The starting design was a 63-residue minibinder modelled against the abasic site processing protein from Gemmata, or possibly one domain of it.

Target sequence: MIPHWNTNPKHTGFVNARAETAPEKPAFRDPFRYRRCLVPATGFFEWRTAGKKKHPYFFRRKGGGGLTYAGIWDRWDGPAGPVETVAVLTVPANQLVKPLHERMAAILPEEHFAAWLDPKETRSANLLPLLAPYPAEQMEVWPVIPTAGTRGLVHDAIVPT

Starting design: MLYPPELVMPYSPEREARVRAVAEHYRANGFRAELSESEKELRVRIFDEDDDGYEIGSITLRR

Backbone model:
Amino acid sequence: MIPHWNTNPKHTGFVNARAETAPEKPAFRDPFRYRRCLVPATGFFEWRTAGKKKHPYFFRRKGGGGLTYAGIWDRWDGPAGPVETVAVLTVPANQLVKPLHERMAAILPEEHFAAWLDPKETRSANLLPLLAPYPAEQMEVWPVIPTAGTRGLVHDAIVPT
Amino acid sequence: MLYPPELVMPYSPEREARVRAVAEHYRANGFRAELSESEKELRVRIFDEDDDGYEIGSITLRR
Repeated sequence: MIPHWNTNPKHTGFVNARAETAPEKPAFRDPFRYRRCLVPATGFFEWRTAGKKKHPYFFRRKGGGGLTYAGIWDRWDGPAGPVETVAVLTVPANQLVKPLHERMAAILPEEHFAAWLDPKETRSANLLPLLAPYPAEQMEVWPVIPTAGTRGLVHDAIVPT
Repeated sequence: MLYPPELVMPYSPEREARVRAVAEHYRANGFRAELSESEKELRVRIFDEDDDGYEIGSITLRR
């Protein structure tokens, strides 16, 4: 189930970053200002813990069509060549996700793509409003049977700024 | 609790070198990165110490 890291073999890291603090954290500050991206996906998994058991659920957009996450990326030259990382921004969960977790990925509606990717915009005060929690009524959820490697986000490709 | 992303890839020495570079990058930027190794995998887990040790992601190289 885990989607491959698109076709780029240099993608080495994939993490979460809280939208509320990412503009100020050293690892995320410059990526937030200058290196934003879109992360398209079919949906995501979250788990409900009941005692020692975890029960997986899959969330997706009603009617299909996929979800697009707000991301930030970084790239540097490491000892063994270039390294690239992506962080998906997280926000407080909407009402559909909240029974499982306090946080969810920041999902962007299509009308916000251009503003999120605008290379001339570097101010967090203008960018953070784009990251409001996605409307719960536009999503659906199912319990699922986990497969080997099923974890977190399901994505296809990264679209950088 | 939000599950952190997990990136799983086949092991190679080149991938190991890059994964170790990612761990050092996050350590230099105020995160904790823990490496663990077993017969079947090398794993890096990355934690935000400022957020109650919240795990933000992991990378697994499977042999």

The binder gathered around the target's G13 to N16 strand, with its P5, L7, Y26, I56 and I59 packed along it. Its first helix lay against target T12, W76 and V83, while a loop carrying D48, D50 and D51 formed salt bridges to target K25 and R18. All structures and outcomes here were computed, and none was measured in an experiment. Each variant was compared with the incumbent, the best design up to that point, and substitutions always refer to the binder.

The first variant was D48S+I56Y. D48 had formed a salt bridge with target K25, while I56 packed on target V15 and shared a backbone hydrogen bond with N16. The pair was computed to be strongly unfavorable, and no reliable pose emerged. Losing the charge, crowding the strand with tyrosine, or both could have been responsible.

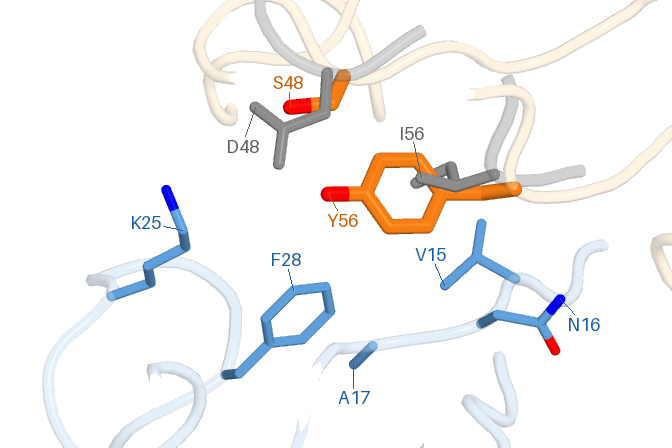
I56Y and D48S near target V15, N16 and K25, with old side chains gray, new ones orange and target residues blue. The close-ups each come from a single predicted structure, whose polar contacts are dashed; a bond that most other predictions lack is treated as absent in the text.

P5V+F31T changed a proline lying on target F14, V15 and N16 and a phenylalanine resting on target A27 and F28. It was predicted to be neutral and was not kept. Valine held on to F14 and V15, threonine only grazed A27, and binder I46 picked up target V15. Either the lost packing mattered little or the new contact offset it.

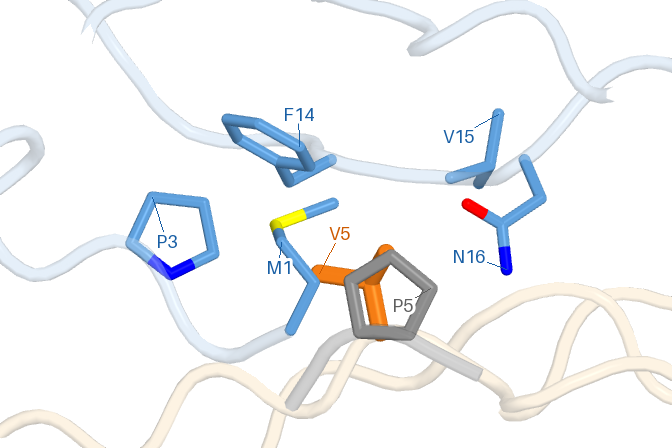
P5V beside target F14, V15 and N16.

In Y3W+E6K, the original tyrosine had packed on target H101 and the glutamate had paired with target R151. This variant was predicted to bind more weakly. Tryptophan only brushed target N16 and W47, and lysine found no lasting partner. Reversing a charge near arginine was a plausible cost, though inseparable from the ring change.

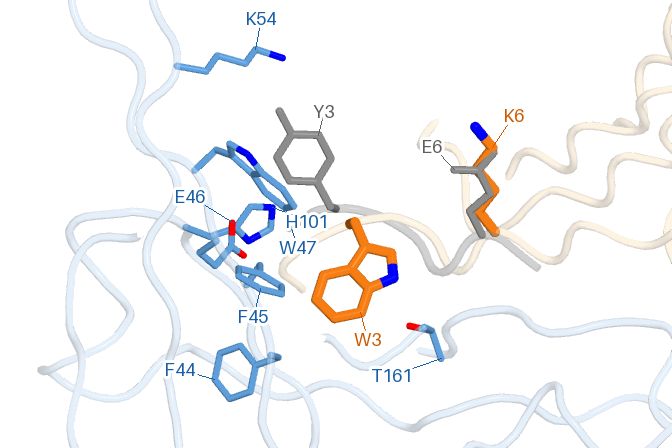
Y3W and E6K with target E46, W47 and H101.

Y3L+Y26F replaced the tyrosine on target H101 and another on target V15, A27 and F28. By the model, it was less likely to bind. Leucine settled on target W47, while phenylalanine kept the same partners as Y26. That hinted at position 3 as the cause, although the missing hydroxyl at 26 could also have mattered.

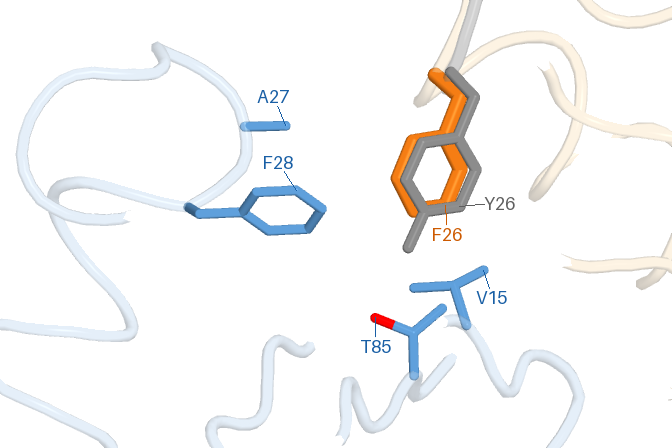
Y26F among target V15, A27 and F28.

Next came P5F+L7I, altering the proline on the target's strand and a leucine that touched target W5, T12 and G13. The combination was predicted to be severely deleterious, and the model could not place the binder with confidence. Phenylalanine may have been too bulky where valine had fitted, or isoleucine's branch near the backbone may have sat poorly.

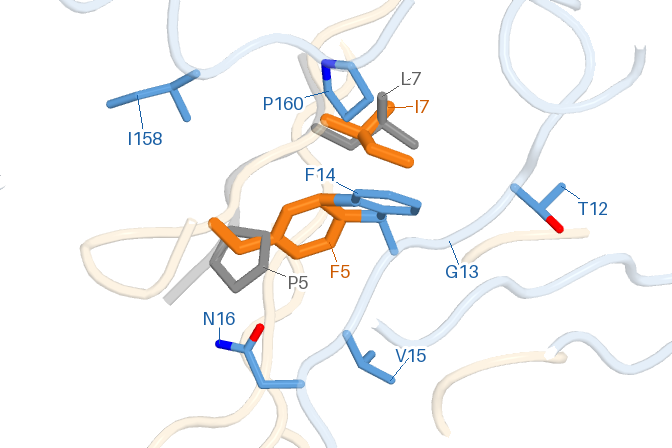
P5F and L7I along target T12 to N16.

Y3E+P5F paired the same proline substitution with an acid in place of the tyrosine on target H101. It was predicted to bind far more weakly, again without a dependable pose. The repeat strengthened the suspicion that position 5 lacked room for phenylalanine, but P5F was never tested alone.

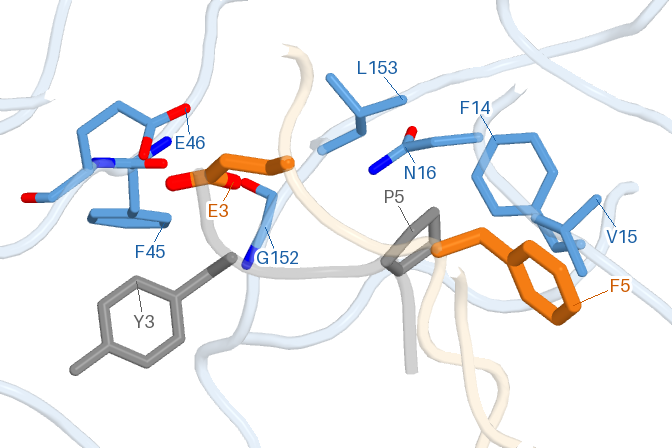
P5F and Y3E, with the variant laid onto the earlier design's pose, near target F14, V15, N16 and E46.

R18E+D51A involved an arginine on each chain. Binder R18 had packed on target T12 and V83 and hydrogen-bonded to the P82 backbone, while binder D51 formed a salt bridge with target R18. The model computed this change to be unfavorable. Both new residues made only glancing contact, and binder Y26 left target A27, although binder A21 gained target P79. Glutamate cannot normally donate a hydrogen bond and alanine has no charge, which probably explained the lost polar links.

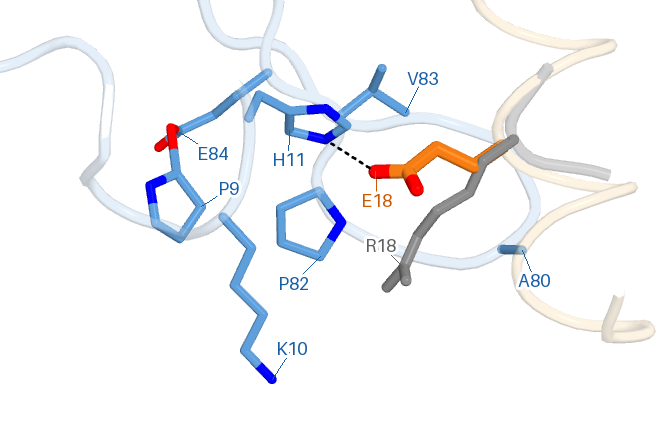
R18E near target A80, P82 and V83.

Y3I+R18L put aliphatic side chains in place of the tyrosine on target H101 and the arginine reaching target P82. The result was much less likely to bind, by the model, and had no trustworthy pose. Leucine's side chain could not hydrogen-bond to the target's backbone, a possible reason, but the tyrosine had gone too.

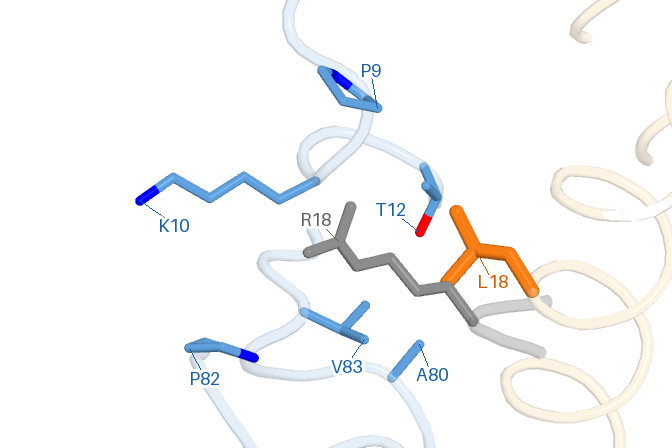
R18L near target T12, P82 and V83.

A21Y+D51G enlarged an alanine that scarcely reached target W76, P79 and V83, and removed the aspartate paired with target R18. It was predicted to be deleterious. Tyrosine packed on target W76, G78, P79 and V83 and hydrogen-bonded to the D77 backbone, and binder Y54 met target R18. However, glycine made no steady contact, binder V22 lost target W76, and binder Y26 lost target A27 and F28. The larger ring may have displaced the helix, adding to the cost of the missing salt bridge.

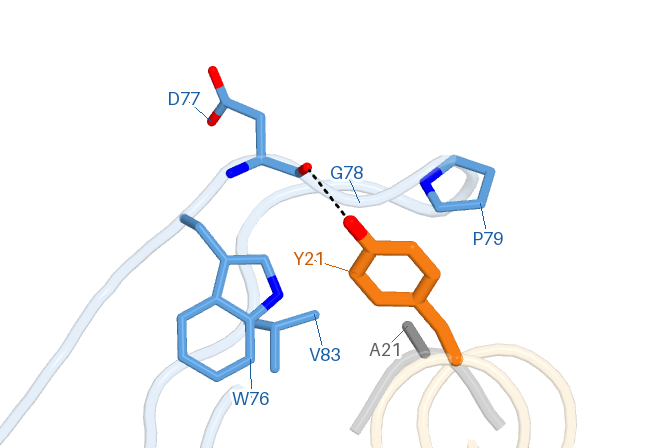
A21Y beside target W76, D77, G78, P79 and V83.

R18Q+H25R changed two helix residues, the arginine bonded to target P82 and a histidine lying on target W76. This variant was predicted to bind more tightly and became the incumbent. Glutamine preserved the hydrogen bond to P82, and the new arginine stayed on W76 while adding a salt bridge to target D74. Binder A21 also packed on target P79. Arginine's reach and charge seemed well suited to an aromatic ring with an acid nearby, though the two substitutions shared the credit.

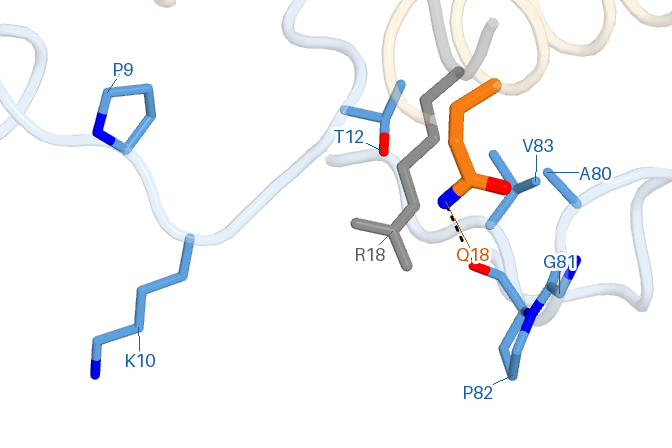
R18Q near target A80, G81, P82 and V83.

On that background came E6M+N29H. E6 no longer had a steady partner, and N29 packed on target P26 and A27. The pair was computed to be unfavorable. Methionine skimmed target P3, histidine kept the asparagine's partners, and binder Q18 gained target V83. These contacts did not explain the decline.

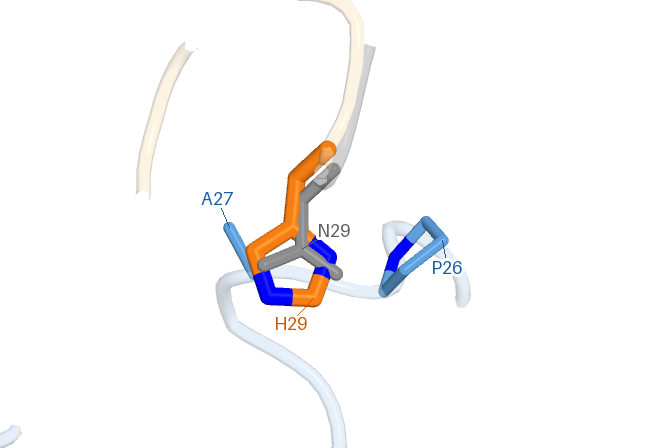
N29H next to target P26 and A27.

M1R+E14F replaced a methionine that packed on target H101 and made a backbone hydrogen bond to it, along with a glutamate just touching target A80. Weaker binding was predicted. Arginine lay on target W47 instead, and phenylalanine still barely reached A80. Binder L2 lost target T90 and binder A21 lost target P79, suggesting that the N-terminus had slipped without compensation from the helix.

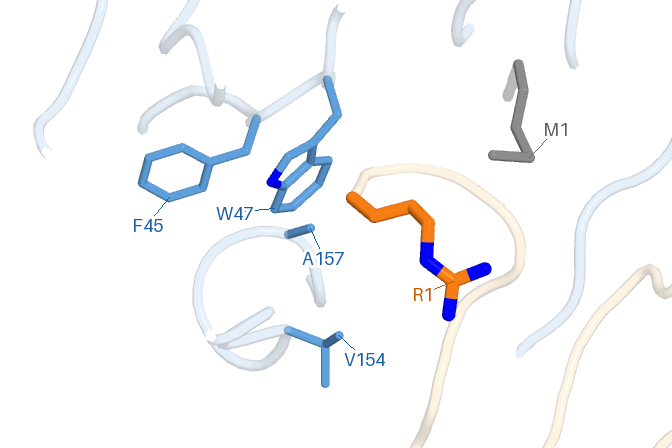
M1R near target F45 and W47, with the old binder laid onto the new pose.

M1F+L7F placed aromatic rings at the methionine on target H101 and at the leucine, now on target H11, T12 and G13. The model judged it less likely to bind. F1 packed on target N16, F44, T90 and A105 with a backbone hydrogen bond to E46, F7 added target F14, and binder M9 gained target T12. Yet M1's link to H101 and binder L2's packing on T90 disappeared, so the broader contact may have come at the expense of a better N-terminal arrangement.

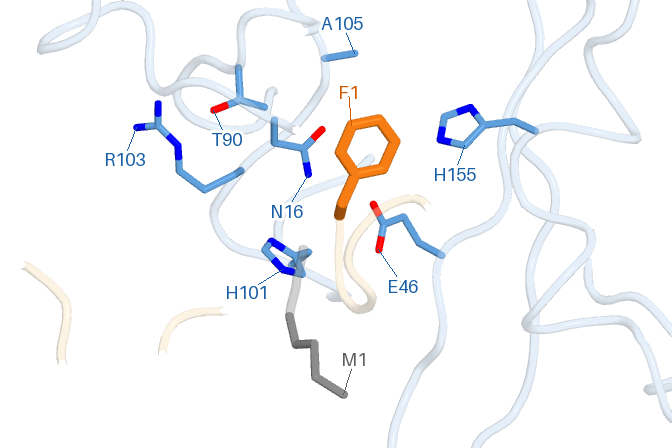
M1F near target N16, E46, T90 and A105, with the old binder laid onto the new pose.

M9T+D50N altered a methionine lightly touching target P9, H11 and T12 and an aspartate paired with target K25. It was predicted to be deleterious. Threonine had no stable contact, and asparagine only grazed K25. Binder R15 gained a hydrogen bond to the target's P9 backbone, but binder M1 lost its bond to target H101, and binder L2 and A21 left target T90 and P79. The neutralized charge was a likely contributor.

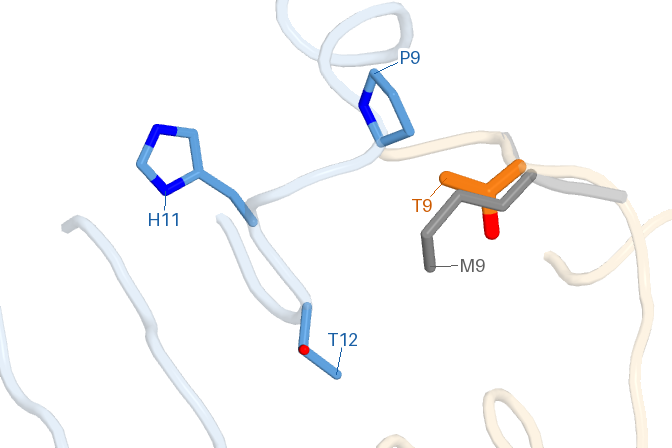
M9T near target P9, H11 and T12.

M9Q+F31L changed the same lightly engaged methionine and the phenylalanine on target A27 and F28. This combination was predicted to be beneficial and was carried forward. Glutamine only brushed target P9 and H11, while leucine retained both A27 and F28. Binder L2, Q18 and I46 gained target M104, V83 and V15, respectively, though binder Y26 left A27 and F28. A smaller hydrophobic residue may have let the binder settle differently, but neither substitution was isolated.

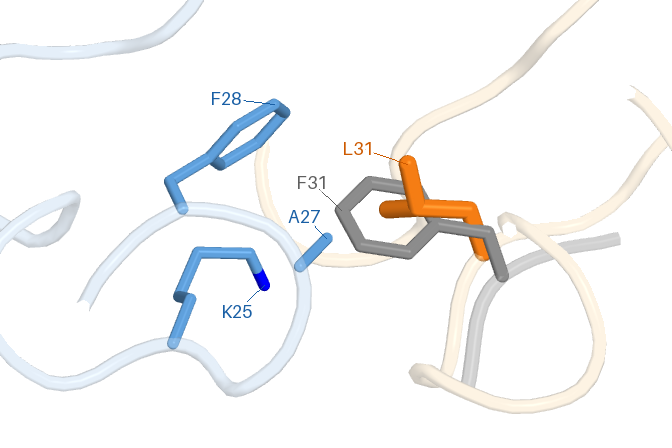
F31L beside target K25, A27 and F28.

In Q18L+D48N, the glutamine had been packing on target G78, A80 and V83 and hydrogen-bonding to the backbone of A80, G81 and P82. The aspartate had been paired with target K25. The variant was computed to be unfavorable. Leucine packed on target T12 and A80 without those bonds, and asparagine reduced the salt bridge to a hydrogen bond. Binder L2 also lost target T90 and H101, and binder L7 lost target G13. Both sites seemed to prefer their earlier polar chemistry.

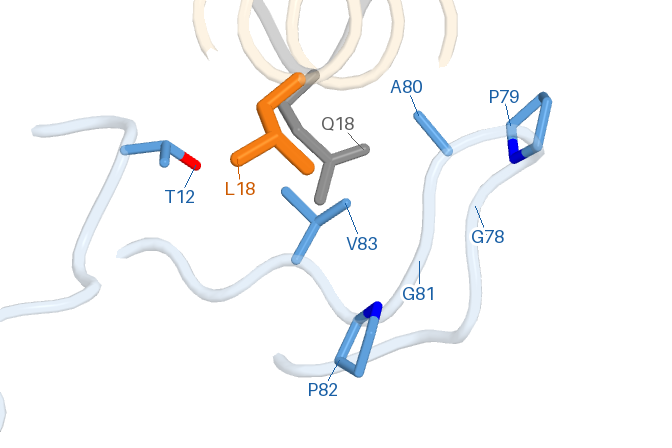
Q18L beside target T12, A80, G81 and P82.

The best design overall carried M9Q+R18Q+H25R+F31L. It had a confidently modelled interface and was predicted to bind far more tightly than the start.

Final design: MLYPPELVQPYSPEREAQVRAVAERYRANGLRAELSESEKELRVRIFDEDDDGYEIGSITLRR

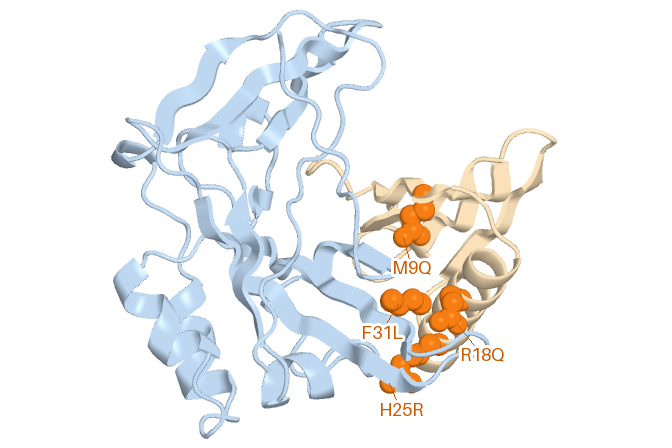
The final complex, with the target pale blue, the binder pale orange and the side chains that differ from the start as orange spheres.

Because substitutions always came in pairs, the lessons for single positions remained inferences. The predictions favored compact packing along the target's G13 to N16 strand, through binder P5, L7, I56 and I59, with valine tolerated at 5. On the helix, they favored a hydrogen-bond donor such as glutamine at 18, facing the target's A80 to P82 backbone, and arginine at 25, reaching target W76 and D74. Leucine at 31 suited target A27 and F28, while glutamine at 9 accompanied it with little direct contact.

The predictions also favored keeping acids at binder 48, 50 and 51 opposite target K25 and R18, and preserving binder M1, L2 and Y3 around target H101, T90 and W47. They argued against removing those charges, putting leucine or glutamate at 18, or introducing aromatic bulk at 1, 5, 7, 21 or 56, even where a larger ring touched more of the target.